Researcher: The target is an Mnd1 HTH domain-containing protein from Halobacteria, possibly just one domain of it.

Target sequence: MPGPETSDRDVDILRYVRLRPEPFATARDIEPKTSVGYKQTRNRLDDLVEKGLLNVEKVGTVNVYWLSDEGKRAVADSDQC

Starting minibinder sequence: SEAERLLEQIKEALREAKEDPEIRRRLKDFIAEAEELIAAENYEELKQAIADKVDELPDGEGSPVMRFLFTMFPLVRQLEDAIRRAREAAAAQ

Co-folded model of the target and the binder:
């Protein structure tokens, strides 16, 4: 289910999504935390979706991301290590 | 249960929307429809109603009305998944 590797950078994004007061994030929400532009931020989020760590749906014109069960576990596991 | 927890979160989001004067004013008909669809357990139509409202509104993704609709969609999707998982677990016993 998860991809073969989950990097520290991946976990940082997942943790940020988990800590948000809203139960979702958009690429605009995440961009300030990534230090890269919007397109690269969206590419990273889409990679996490492909790894099974985020879910995505297009709602109107906006991709809305939220943690999958596997993503929640990845954050929880990293917090213990 | 997970499904009960998610349903409560959806109901809390609706309650907060009804307490916000701007959201209540602009979405009162949507909120009434959403409550009816929840009572009928018609989550597919609820997702469609959310997507339709997002397409209808002129707001940017940062407006409170849009953030409320974006909050609702993942919660409904997660509720559907929790119900499916509970049914699968029951069938495996």

Modeller: All structures and binding outcomes here are computed predictions, not measurements.

Researcher: Does the E61->R variant, edited in a binder loop, outperform the starting design at binding?

Modeller: No, it is predicted to underperform by a wide margin. The binder's E61 hydrogen-bonds to the target's T26 and lies against T26, R28 and V62. With arginine there, no reliable bound arrangement emerges. A plausible reading is that the edit removes a hydrogen-bond acceptor and brings a positive charge up to the target's R28. The starting design remains the current lead.

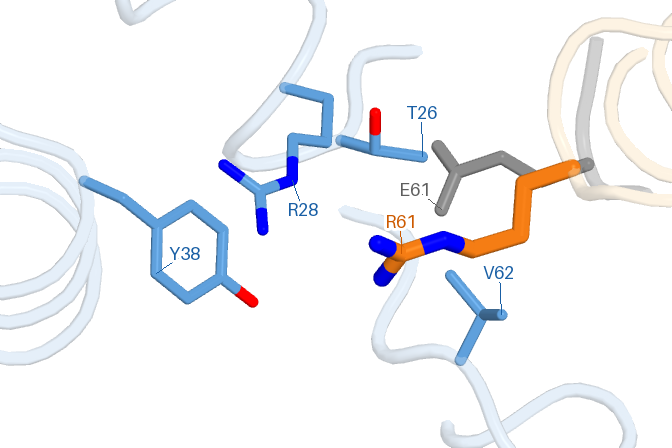
E61->R beside the target's T26, R28, Y38 and V62, with the old side chain gray, the new one orange and target residues blue. Each close-up shows one of several predicted models, with close polar atoms joined by dashes; the text counts only contacts that most of the models share.

Researcher: Rate F70->L, in the binder's fourth helix, as a modification to binding.

Modeller: Harmful, most likely. The binder's F70 sits in a hydrophobic patch formed by the target's F24, V59, V62 and V64. Leucine reaches the same residues, but probably fills the space less well than a broad aromatic ring. Nearby, the binder's P74 picks up the target's F24, while its E61 leaves the target's V62 and nears the like-charged D29. F70 stays.

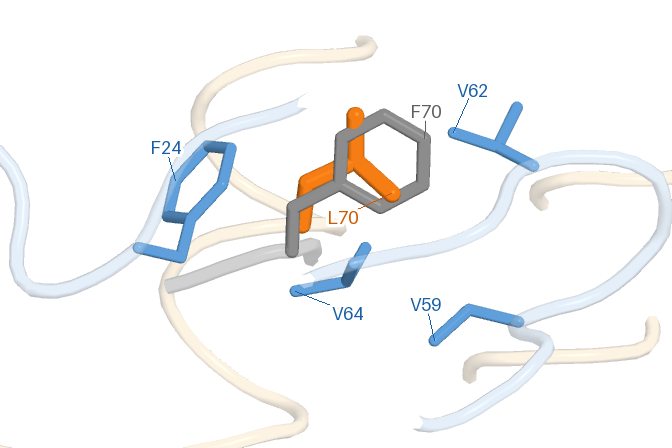
F70->L among the target's F24, V59, V62 and V64.

Researcher: Any binding benefit from T71->S together with R85->K, both in the fourth helix?

Modeller: Yes, a predicted benefit. The binder's T71 rests against the target's P23, and serine touches both P23 and F24. At binder position 85, arginine and lysine alike only graze the target's D69. Shedding a methyl group may let the helix settle closer to the P23 and F24 loop, but the edits arrive together, so neither can take the credit. Both enter the current lead.

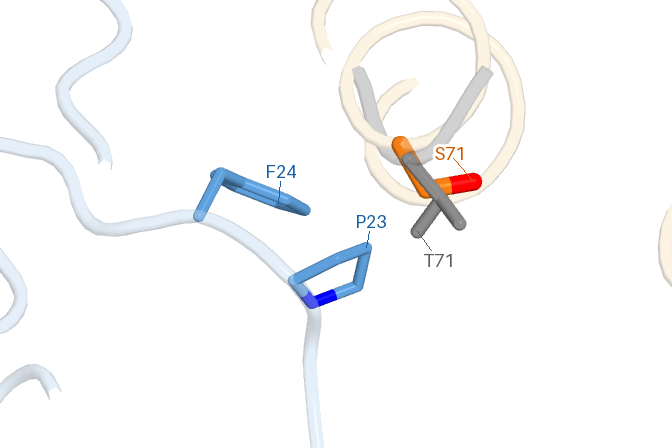
T71->S next to the target's P23 and F24.

Researcher: With those in place, does the F70->L variant outperform the current lead?

Modeller: No, it is predicted to underperform here too. Leucine again meets the target's F24, V59, V62 and V64, and the binder's R77 adds contact with the target's E57. The same result in both backgrounds suggests that how fully this patch is filled matters as much as which residues are reached. F70 is kept.

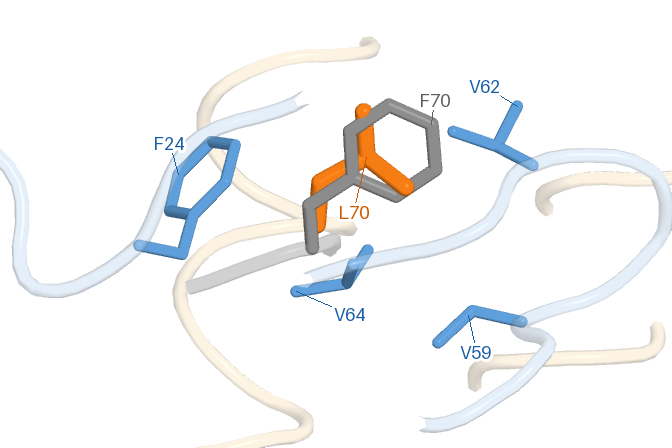
F70->L in the patch formed by the target's F24, V59, V62 and V64.

Researcher: How would you rate S71->N for binding?

Modeller: Very harmful, most likely. Asparagine touches the target's P23 and F24, as serine does. Elsewhere, the binder's D55 meets the target's G60 and hydrogen-bonds to the backbone of its T61, and the binder's F70 reaches the target's T26. Those additions don't explain a loss, though they may reflect a binder shifted by the larger side chain. Serine stays.

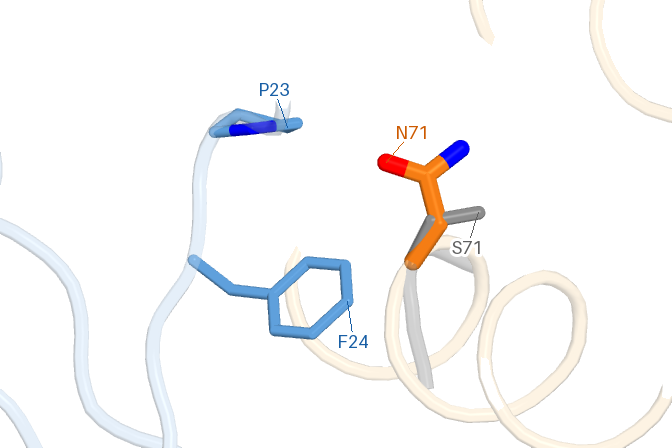
S71->N against the target's P23 and F24.

Researcher: Is there any binding benefit from E33->N, in the binder's second helix?

Modeller: No benefit and no harm are predicted. Neither glutamate nor asparagine makes lasting contact with the target from there, which probably explains why removing the charge matters so little. The current lead keeps E33.

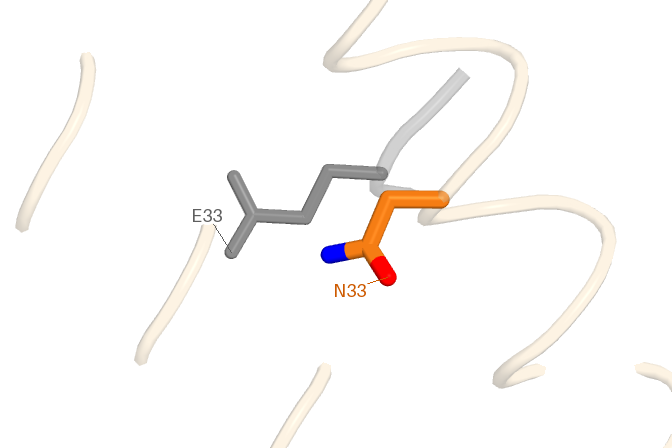
E33->N, with no target residue close enough to be drawn.

Researcher: Does the F70->M variant outperform the current lead?

Modeller: No, the prediction is that it underperforms. Methionine holds on to the target's F24 and V64 but loses V59 and V62. It is hydrophobic, yet its narrow, flexible chain apparently cannot span the patch as a rigid ring does. As with leucine, being nonpolar seems insufficient, and F70 remains.

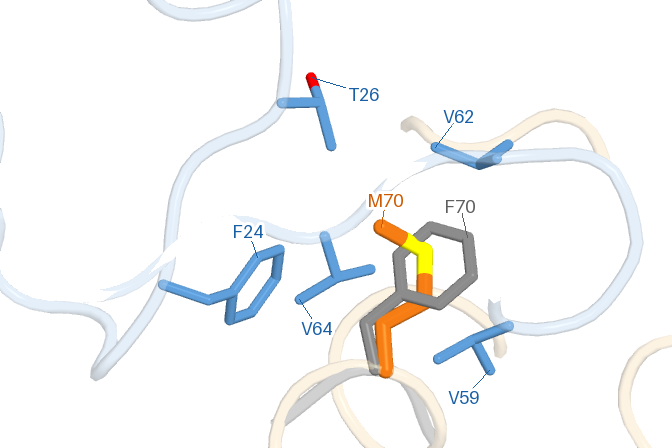
F70->M near the target's F24, T26, V59, V62 and V64.

Researcher: Rate S71->V as a change to the binder.

Modeller: Most likely very harmful to binding. Valine keeps serine's contacts with the target's P23 and F24, and the binder's V54 and D55 now touch the target's G60. A nonpolar group might seem suited to proline and phenylalanine, but valine branches right beside the backbone and may crowd a close approach. It also lacks serine's hydroxyl. The edit is dropped.

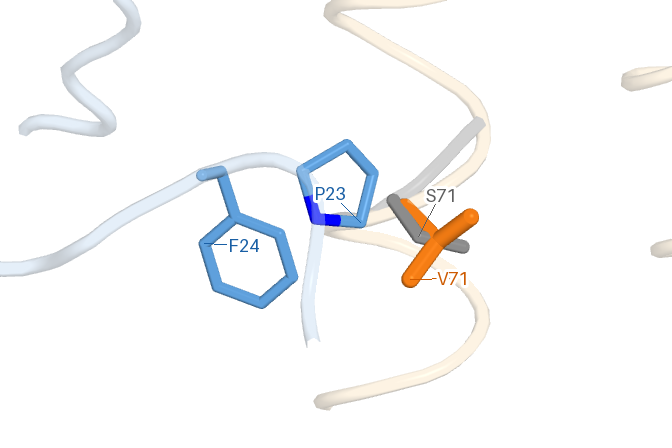
S71->V beside the target's P23 and F24.

Researcher: Any binding benefit from S71->R?

Modeller: None, it is a predicted liability. Arginine also lies against the target's P23 and F24, while the binder's V54 gains the target's G60 and its R77 gains contact with the target's E57. The contacts alone don't account for the decline. My inference is that a long, charged side chain fits poorly against this nonpolar spot. The current lead is unchanged.

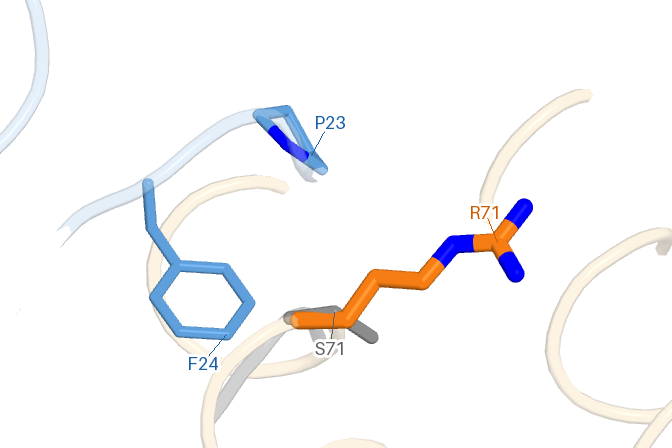
S71->R alongside the target's P23 and F24.

Researcher: Does the Q78->M variant, further along the fourth helix, outperform the current lead?

Modeller: Yes, it is predicted to outperform it. The binder's Q78 leans on W66, in a target strand, and methionine keeps that partner. The side chains are similar in length, but a polar amide gives way to a thioether, which probably suits the tryptophan ring better and costs less to take out of water. M78 joins the current lead.

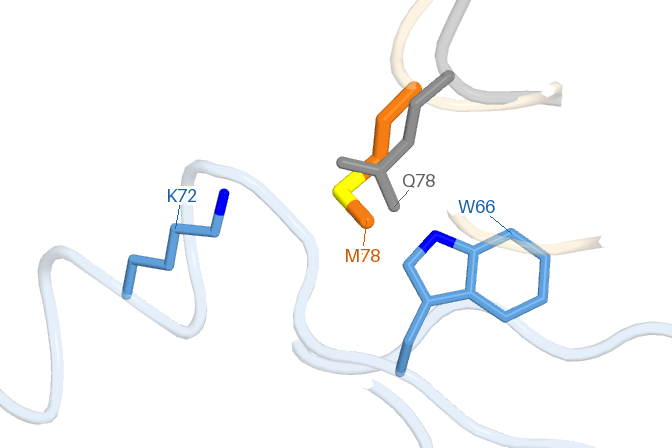
Q78->M near the target's W66 and K72.

Researcher: What is your rating of F73->W, on the same helix?

Modeller: Beneficial to binding, most likely. The binder's F73 lies over the target's E57 and V59. Tryptophan keeps both, extends to the target's W66 and hydrogen-bonds to E57. The binder's P74 also trades the target's V64 for P23. The indole seems well matched to this mixed surface, offering a larger ring for the nonpolar part and an NH donor for the glutamate. W73 is carried forward.

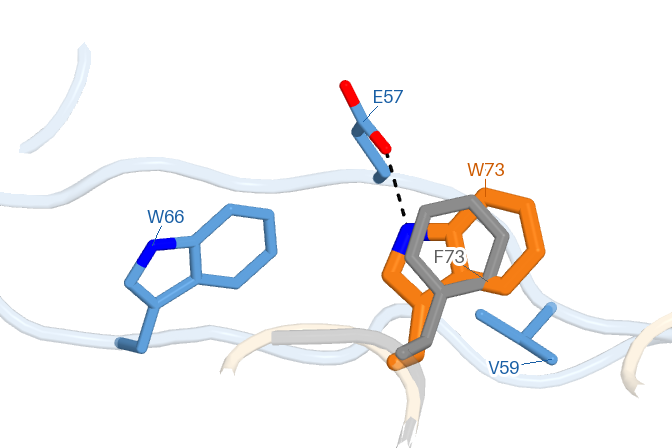
F73->W with the target's E57, V59 and W66.

Researcher: Does S71->L bring any binding benefit now?

Modeller: None, and the predicted penalty is large. Leucine touches the target's P23 and F24 as serine does, but the binder's P74 loses its contact with P23. That fits the idea that extra bulk props the helix away from this target loop, however hydrophobic the side chain. S71 is retained.

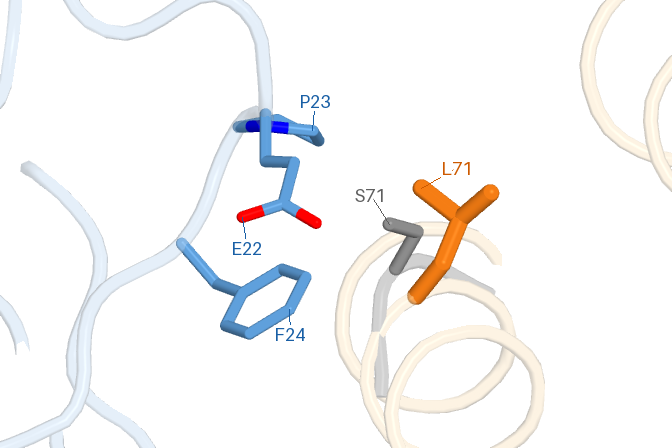
S71->L near the target's E22, P23 and F24.

Researcher: Does the V54->L variant, in the binder's third helix, outperform the current lead?

Modeller: No, it is expected to underperform. Both valine and leucine rest against the target's V59, so the contacts offer no explanation. The longer side chain gains no new partner and may simply fit less neatly. V54 stays.

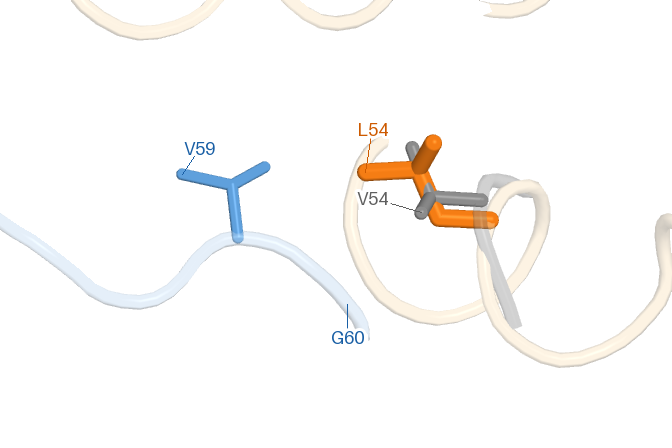
V54->L beside the target's V59 and G60.

Researcher: Rate R77->E, in the fourth helix, for its effect on binding.

Modeller: Harmful, most likely. The binder's R77 forms a salt bridge with the target's E57 and lies along both E57 and W66. Glutamate gives up all of that and ends up near the target's E22, another negative charge. The hydrogen bond from the binder's W73 to the target's E57 goes too. Reversing the charge appears to unsettle the neighbouring interactions as well as its own, and R77 is kept.

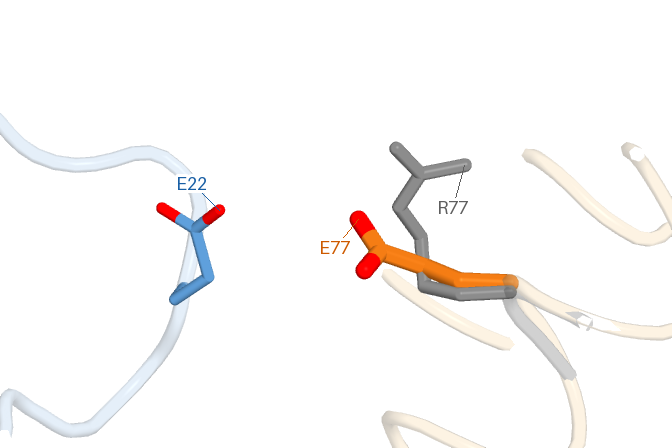
R77->E near the target's E22, with the old binder laid onto the new pose.

Researcher: Any binding benefit from S71->R with M78 and W73 present?

Modeller: None, it is a severe predicted liability. Arginine still meets the target's P23 and F24, but the binder's P74 comes away from P23, as it does with leucine. Asparagine, valine, leucine and arginine differ widely in chemistry and all fare worse than serine, so size is the likeliest common cause. Serine remains.

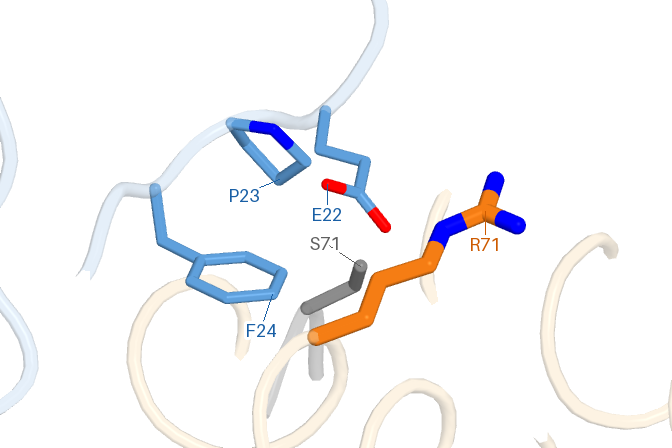
S71->R by the target's E22, P23 and F24.

Researcher: Does the R67->Q variant, early in the fourth helix, outperform the current lead?

Modeller: No, it is predicted to fall far short. The binder's R67 forms salt bridges with the target's E22 and D29 and rests against E22 and F24, despite the target's positive R20 nearby. With glutamine, the complex has no dependable modelled pose. A shorter, neutral side chain cannot make those salt bridges, which suggests they help anchor the binder. R67 stays.

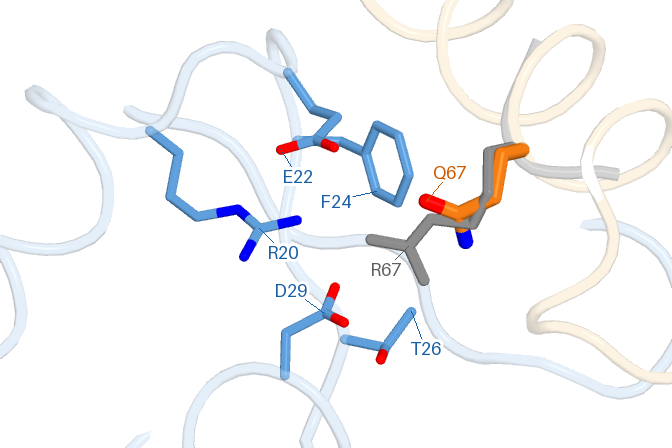
R67->Q among the target's R20, E22, F24, T26 and D29.

Researcher: How do you rate E61->D, in the binder loop?

Modeller: Very harmful to binding, most likely. Aspartate keeps only the contact with the target's V62, losing glutamate's hydrogen bond to T26 and its contact with T26 and R28. The charge is unchanged but the side chain is one methylene shorter, so reach appears to matter. Taken with the arginine variant, this suggests the site needs both glutamate's length and its carboxylate. E61 is kept.

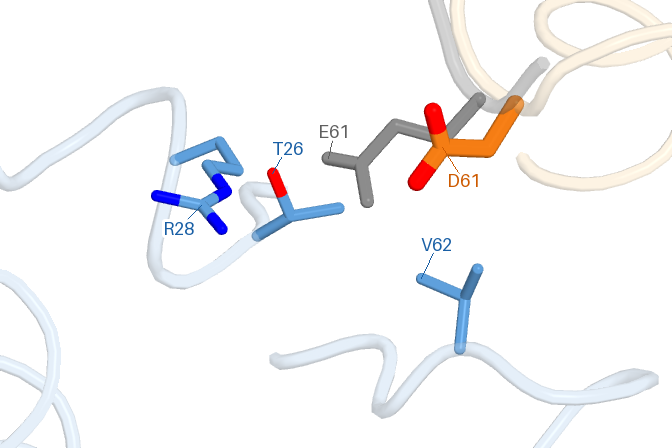
E61->D with the target's T26, R28 and V62.

Researcher: Which design comes out best overall?

Modeller: The one carrying T71->S, R85->K, Q78->M and F73->W. It is predicted to bind far better than the starting design, with a confidently modelled interface in which the binder's K85 now forms a salt bridge with the target's D69.

Final sequence: SEAERLLEQIKEALREAKEDPEIRRRLKDFIAEAEELIAAENYEELKQAIADKVDELPDGEGSPVMRFLFSMWPLVRMLEDAIRKAREAAAAQ

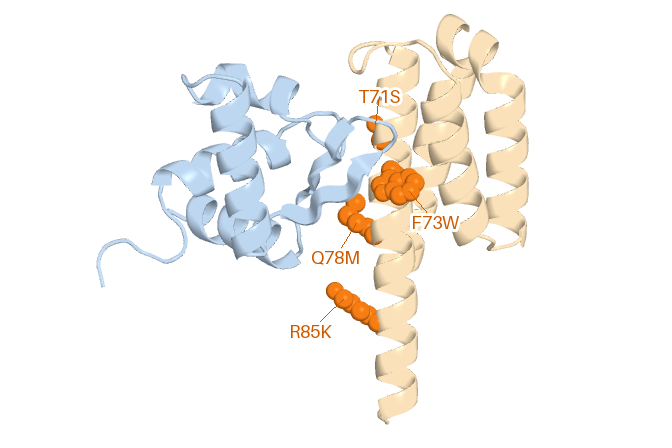
The whole final complex, with the target pale blue, the binder pale orange and side chains that differ from the start as orange spheres.

Researcher: What does this target want from a binder?

Modeller: The predictions favor a helix laid across the target's exposed nonpolar residues, with well-placed charges around them. At binder position 70, they favor phenylalanine filling the patch of target F24, V59, V62 and V64. Position 73 does best with tryptophan, covering the target's V59 and W66 while hydrogen-bonding to E57, and position 78 with methionine against W66. Position 71 appears to need a very small residue, serine, facing the target's P23 and F24. The binder's P74 and L75 also meet the target's P23, though their importance is untested.

Around that core, the predictions favor binder R67 paired with the target's E22 and D29, binder R77 paired with the target's E57, and a full-length glutamate at binder position 61 reaching the target's T26 and R28. Lysine at binder position 85 is compatible with the target's D69, but its separate contribution is unknown.

On the binder, they argue against added bulk at 71, leucine for valine at 54, leucine or methionine for the ring at 70, a neutral glutamine at 67, reversed charge at 61 or 77, and a shortened acid at 61.